# Designing a minibinder against cytidine deaminase

The target was cytidine deaminase from Lachnospiraceae.

Target sequence: MISPLVEAGAVSAALLTEKGNIYVGVCIDAACSLGMCAESNAIANMITNGESHIAKIVAVMPDGKTGIPCGACREFLMQLDASAGQIEILCGYETKKVVQLKMLIPDWWHTKTLNME

Starting binder: SAFFADIPDEDLDEAERRAVESMDRQGERMLENLPGGVSPEQVVRAVRSAKRVVLALFREAKAEKAG

Co-folded model of the target and the binder:
């Protein structure tokens, strides 16, 4: 049995592109994990295949629950294309709750702050 | 509606097959170059866990389209 500090924590991500293709990333969340390698792997696979327009994304925790992309991943997704705010995220697998990325970072730093006027 | 319902009916089996193949390939690469502090058993379990959830999403999409 591995130590509790190196608990086997597979994080995975699956994304659906606007063309209907699926790209996946798998990452082991070791004790010094930064928490974003699964999403980055999936995005890298998508980019390597010449696509950049994400329609939907889900992050999956080891316990089978869905996770919300971390703040760094949210910023990265927003920078991929102008319509990234429309990306749908599965927030709750059991509840089937879906939100758009713009609802998680409505004030995209360098542009949204100026829109309050 | 099911999260992968936007995948066209005729493409679901292929998309699922490609997703499984990609996860298996990623696991194989990890086994060839194990990250520090990671055992082969951890890699196998990680890939199995990821596949279980992704496959469940495909199953739900197929079930919704069949109903």
């Amino acid at each position: 049995m591995i130590s509790p500090l190196v608990e086997a924590g597979a994080v995975s991500a699956a994304l659906l592109t606007e063309k209907g293709n699926i790209y996946v990333g798998v990452c082991i969340d070791a004790a010094c994990s930064l928490g974003m390698c699964a999403e980055s792997n999936a995005i890298a696979n998508m980019i390597t295949n010449g696509e950049s327009h994400i329609a939907k994304i889900v992050a999956v925790m080891p316990d089978g629950k869905t996770g919300i992309p971390c703040g760094a991943c949210r910023e990265f997704l927003m920078q991929l294309d102008a319509s990234a705010g429309q990306i749908e995220i599965l927030c709750g697998y059991e509840t089937k709750k879906v939100v758009q990325l713009k609802m998680l970072i409505p004030d995209w730093w360098h542009t949204k702050t100026l829109n309050m006027e | 509606s099911a999260f992968f319902a936007d995948i066209p009916d005729e493409d679901l089996d292929e998309a699922e097959r490609r997703a499984v193949e990609s996860m298996d390939r990623q696991g194989e690469r990890m086994l060839e170059n194990l990250p520090g502090g990671v055992s082969p058993e951890q890699v196998v379990r990680a890939v199995r866990s990821a596949k279980r959830v992704v496959l469940a999403l495909f199953r739900e999409a197929k079930a919704e389209k069949a109903g």

Nothing was measured in the laboratory; every structure and effect on binding was predicted by a model.

## The N-terminal loop and helix 2

The first variant combined F4I and E60S. The binder's loop residue F4 had rested on target I22, while E60, on helix 2, had packed against and hydrogen-bonded to target Y93 and formed a salt bridge with target K96. The prediction flagged a large affinity loss. No reliable binding pose emerged, and the starting design remained the current lead. Serine was probably too short to replace glutamate, though losing the aromatic ring may also have mattered.

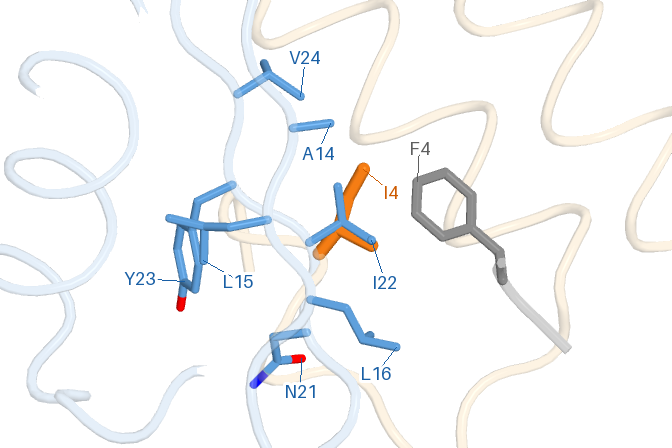
F4I overlaid on the earlier pose near target L16 and I22, with the old side chain gray, the new one orange and target residues blue. Each close-up shows one of several predicted models, with close polar atoms joined by dashes; the text counts only contacts that most of the models share.

Next came A56F and L57D on helix 2. Both original residues had touched target Y93, and binder L57 had also reached target L90. Predicted engagement fell far below that of the current lead. The model could not place the binder with confidence. Burying a charged aspartate against leucine and tyrosine was a likely cost, and phenylalanine may have added crowding.

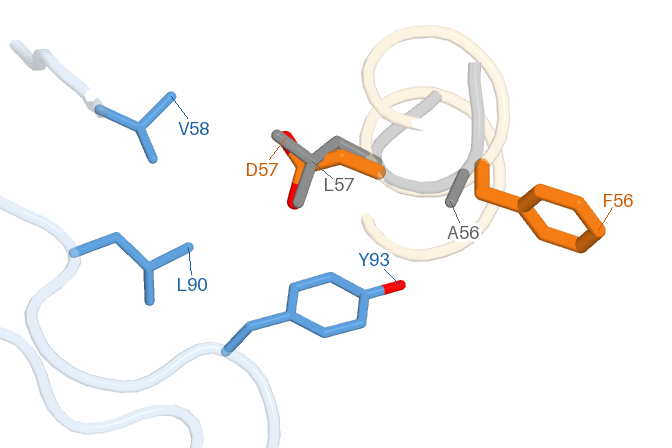
L57D and A56F on the earlier pose, beside target V58, L90 and Y93.

F3E was paired with S49M. Binder F3 had nestled among target K56, I57, V58, I89, L90 and V98, with a backbone hydrogen bond to that lysine; binder S49 had only grazed target P62. This variant was expected to bind much less readily. Its position was uncertain, plausibly because a carboxylate suited this largely hydrophobic pocket poorly.

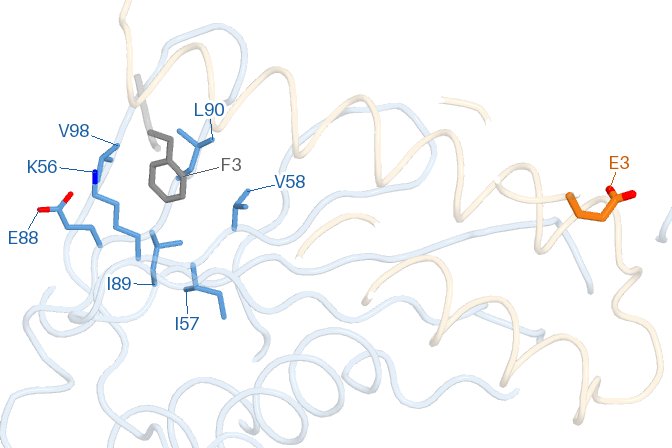
F3E on the earlier pose, among target K56, I57, L90 and V98.

A50I and E60D both altered helix 2. Binder A50 had scarcely reached target S12, whereas binder E60 had engaged target Y93 and K96. The model indicated a possible affinity gain, and the variant became the current lead. Binder I50 now covered target S12, A13 and A14, and binder D60 kept the glutamate's contacts. The pose shifted: binder S22 gained a hydrogen bond to the target I22 backbone, while binder M30 and V38 left target I28. Filling spare room with isoleucine seemed the likeliest benefit, although neither change was tested alone.

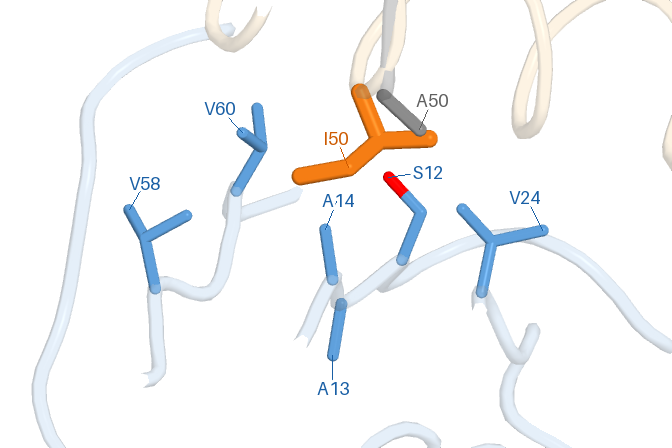
A50I near target S12, A13 and A14, with the old binder laid onto the new pose.

## The faces of the two helices

A19N came with R59F. On helix 1, binder A19 had sat against target I22; on helix 2, R59 had lacked a steady partner. Modelled engagement was greatly reduced relative to the current lead. No dependable pose was found. Asparagine may have been too large and polar for a close approach to isoleucine, but its effect could not be separated from that of R59F.

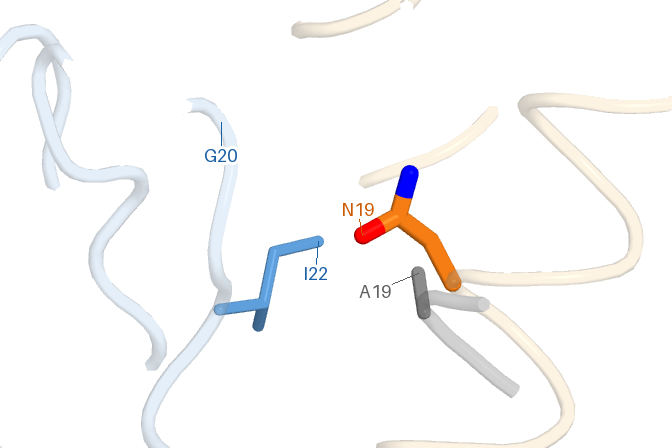
A19N beside target G20 and I22.

V53M and A56L enlarged two binder residues that had touched target V60 and Y93, respectively. The binder was now predicted to bind more readily, and both changes were carried forward. Its M53 spanned target V58, V60 and Y93, and its L56 stayed against that tyrosine. Binder I50 also reached target V60, and binder R59 gained a hydrogen bond to target Y93. Longer, flexible nonpolar side chains probably covered this hydrophobic patch more completely.

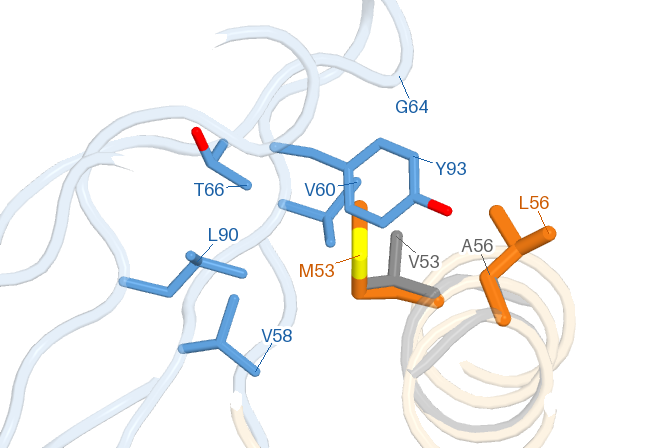
V53M and A56L with target V58, V60, L90 and Y93.

## The loop pocket and helix 1

F3I and I7V trimmed two side chains in the binder's N-terminal loop. Its F3 had occupied the pocket, by now lined by target K56, I57, E88, I89, L90 and V98, and its I7 had touched target L16. The calculation pointed to a large loss of affinity. The binder had no well-defined placement. Both replacements were nonpolar, which suggested that this loop needed the proper size and shape as well as hydrophobicity.

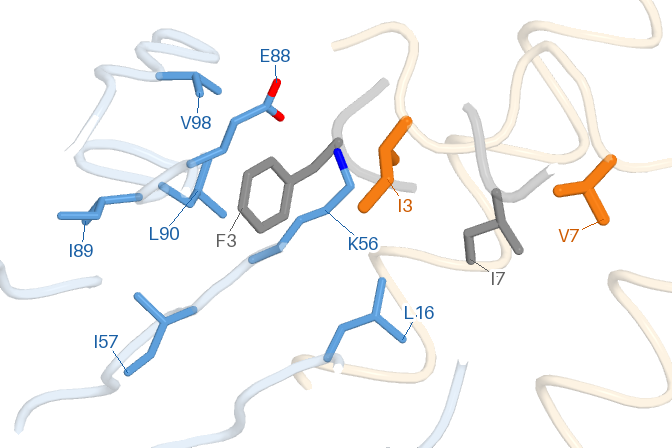
F3I and I7V on the earlier pose, near target L16, K56, I57 and L90.

Another variant carried F3Q, A46E and R52P. Binder F3 had filled the same pocket, and binder A46 had lain against target G9 and V26, with a backbone hydrogen bond to target S12. Binder R52 had made no lasting contact. Computed engagement dropped sharply against the current lead. With no trustworthy pose, each change remained suspect: glutamine removed the ring, glutamate put charge and bulk into a close contact, and proline could have disrupted helix 2.

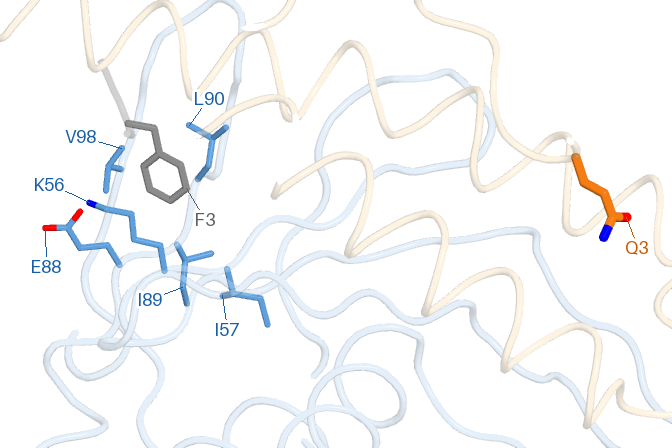
F3Q on the earlier pose, surrounded by target K56, I57, I89 and V98.

M23Q was tried with R52K. Binder M23 had lain across target I22 and V24, while binder R52 had no regular partner. The variant was predicted to bind far less readily. The model did not settle on a pose. Since lysine preserved the charge at a position without steady contacts, the likelier cause was a polar amide facing two hydrophobic side chains.

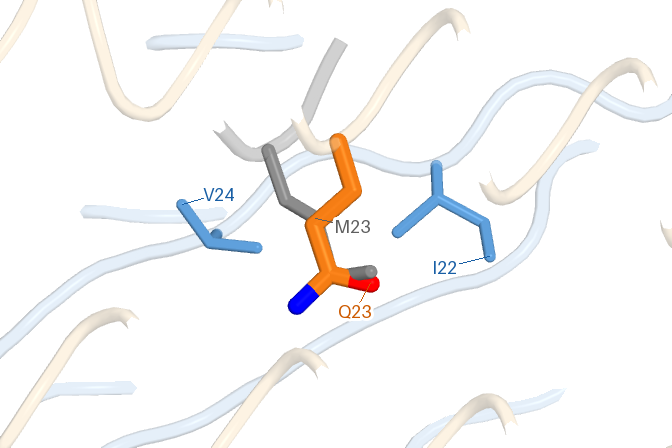
M23Q opposite target I22 and V24.

F3N and F4L replaced both rings in the binder's loop. Its F3 had sat in the pocket, and its F4 had contacted target L16, I22 and K56. A large affinity loss was again forecast. No convincing arrangement of the complex resulted. Every replacement of binder F3, whether charged, polar or aliphatic, had ended this way, suggesting an aromatic anchor, although other changes always came along.

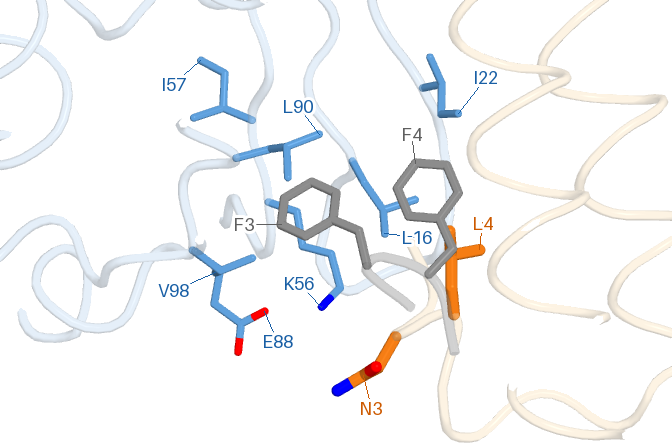
F3N and F4L on the earlier pose, with target L16, I22, K56 and L90.

Q26A was combined with V38P. Binder Q26 had hydrogen-bonded to target N45 and to the backbone of target I22 and V24, while resting against target Y23 and V24. Binder V38, in the loop between the helices, had touched target A8. Predicted engagement was far weaker than for the current lead. The pose was left unresolved. Alanine could not supply the amide's hydrogen bonds, which probably aligned helix 1 with the target strand; proline may also have distorted the loop.

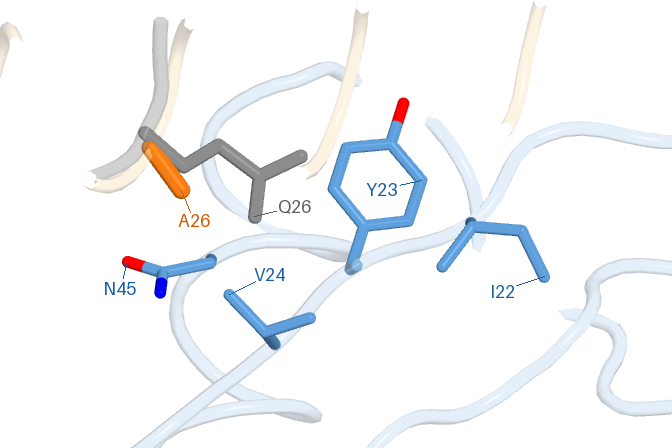
Q26A alongside target I22, Y23, V24 and N45.

A19G, S22N and G36P followed. Binder A19 had leaned on target I22, binder S22 had hydrogen-bonded to that residue's backbone, and binder G36 had brushed target I2, S3 and V6. The resulting binder was expected to bind more readily and became the current lead. Its N22 kept the hydrogen bond and added packing against target N21 and I22, while its G19 and P36 only skimmed target I22 and P4, respectively. Binder R18 gained a hydrogen bond to the target K19 backbone, but binder F4 left target I22 and binder G37 lost a backbone hydrogen bond with target S3. The added helix 1 contacts or a stiffer loop may have outweighed these losses.

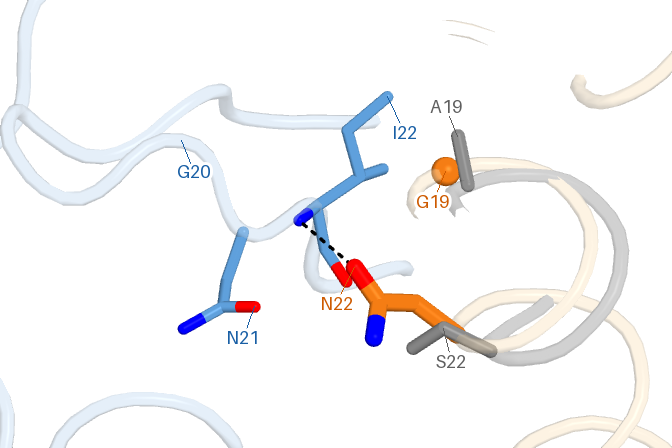
S22N and A19G near target G20, N21 and I22.

## The helix 2 patch and the interface rim

I50F and M53F put two rings on helix 2. Binder I50 had contacted target S12, A13, A14, V24 and V60; binder M53 had contacted target V58, V60, T66 and Y93. The prediction signalled a large drop in affinity. Binder F50 kept the same partners and F53 lost only target T66, but the pose shifted. The N-terminal loop's contacts rearranged, and binder R18 and N22 lost their links to target K19 and N21, respectively. The rigid rings may have displaced the binder from a surface that was already well filled.

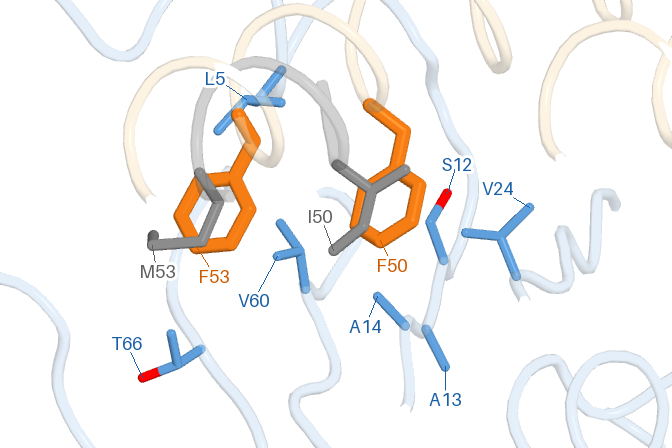
I50F and M53F with target S12, A14, V24, V60 and T66.

E14A and A15V changed two helix 1 residues that had made no steady contact with the target. Modelled engagement improved on the current lead, and both were kept. Binder A14 still had no partner, but V15 now met target G20, whose backbone also gained a hydrogen bond from binder R18. Binder Q42 reached target G9, while binder N22 lost its contacts with target N21 and I22. Valine plausibly extended the interface, though alanine's preference for helices could also have helped.

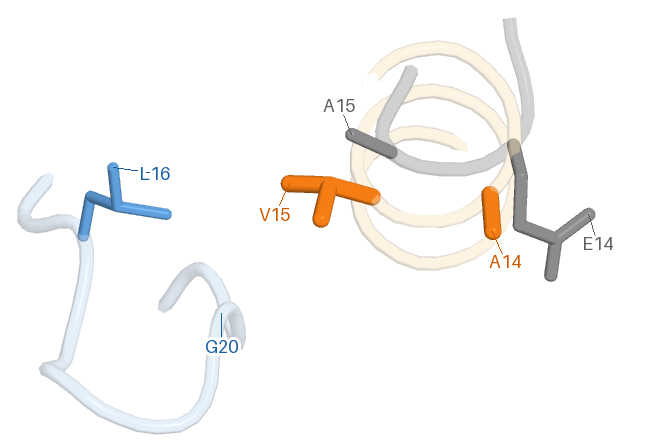
A15V and E14A near target L16 and G20.

V38F, S49E and R59W were made together. Binder V38 had rested on target V6, binder S49 had lightly touched target S12 and V60, and binder R59 had hydrogen-bonded to target Y93. This variant was predicted to bind less readily and was set aside. Its F38 met target A8 instead, its E49 hardly reached target V60 and G64, and its W59 found no steady contact. Binder M30 also left target V24. The lost hydrogen bond and a charge beside a nonpolar patch were both possible costs.

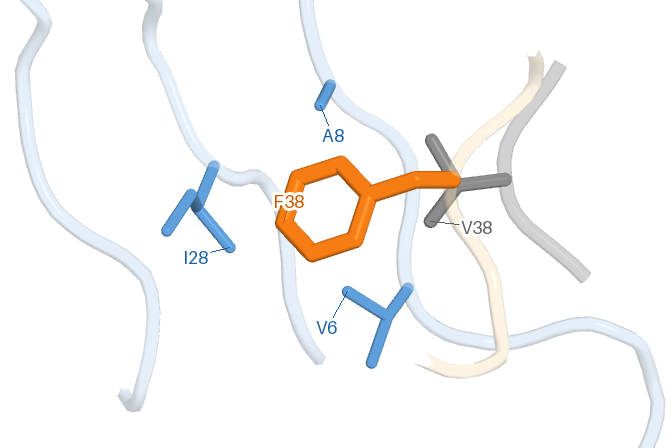
V38F with target V6, A8 and I28.

F4I was then paired with M53Q. Binder F4 had touched target L16 and K56, and binder M53 had covered target V60, T66 and Y93. The model flagged a possible affinity loss, so the current lead stood. Binder I4 retained only target K56, and binder Q53 only target V60 and Y93. Binder F3 left target I57, binder M30 left target V24, and binder Q26 lost its hydrogen bond to target I22. Poorer hydrophobic packing at both sites probably loosened the wider interface.

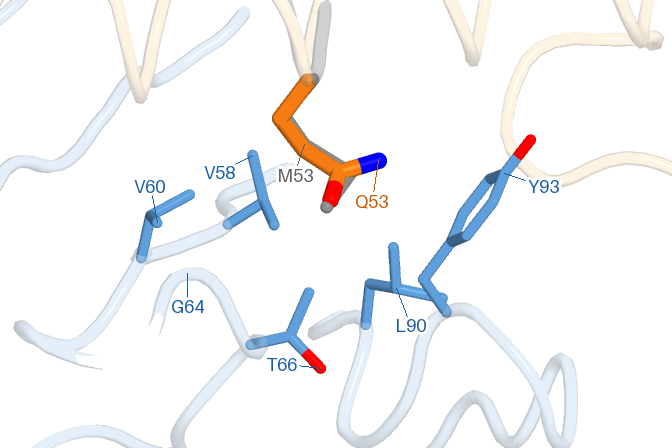
M53Q among target V58, V60, T66 and Y93.

## The whole interface

The best design carried E14A, A15V, A19G, S22N, G36P, A50I, V53M, A56L and E60D, and was predicted to bind far better than the start, with a confidently modelled interface.

Final binder: SAFFADIPDEDLDAVERRGVENMDRQGERMLENLPPGVSPEQVVRAVRSIKRMVLLLFRDAKAEKAG

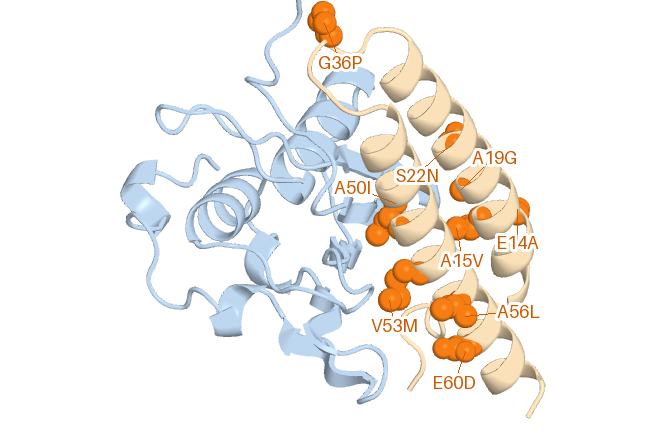
The final complex, with the target pale blue, the binder pale orange and side chains that differ from the start as orange spheres.

Because changes always came in groups, the preferences at single positions remained inferences. In the binder's N-terminal loop, the predictions favored phenylalanine at position 3, in the pocket around target I57, I89, L90 and V98, supported by binder F4 and I7 against target L16. On helix 1, they favored a small residue at 19, hydrophobic M23 over target I22 and V24, and the Q26 amide bonded to the target strand's backbone. Binder V15 and R18 extended this face to target G20.

On helix 2, the predictions favored nonpolar side chains of moderate size: I50 over target S12 to A14, and binder M53, L56 and L57 across target V60, L90 and Y93. Binder R59 and an acidic residue at 60 supplied hydrogen bonds to that tyrosine. The predictions disfavored variants that removed the loop's rings or the Q26 amide, placed polar or charged groups on hydrophobic contacts, or put aromatic rings at binder position 59 or at 50 and 53 together.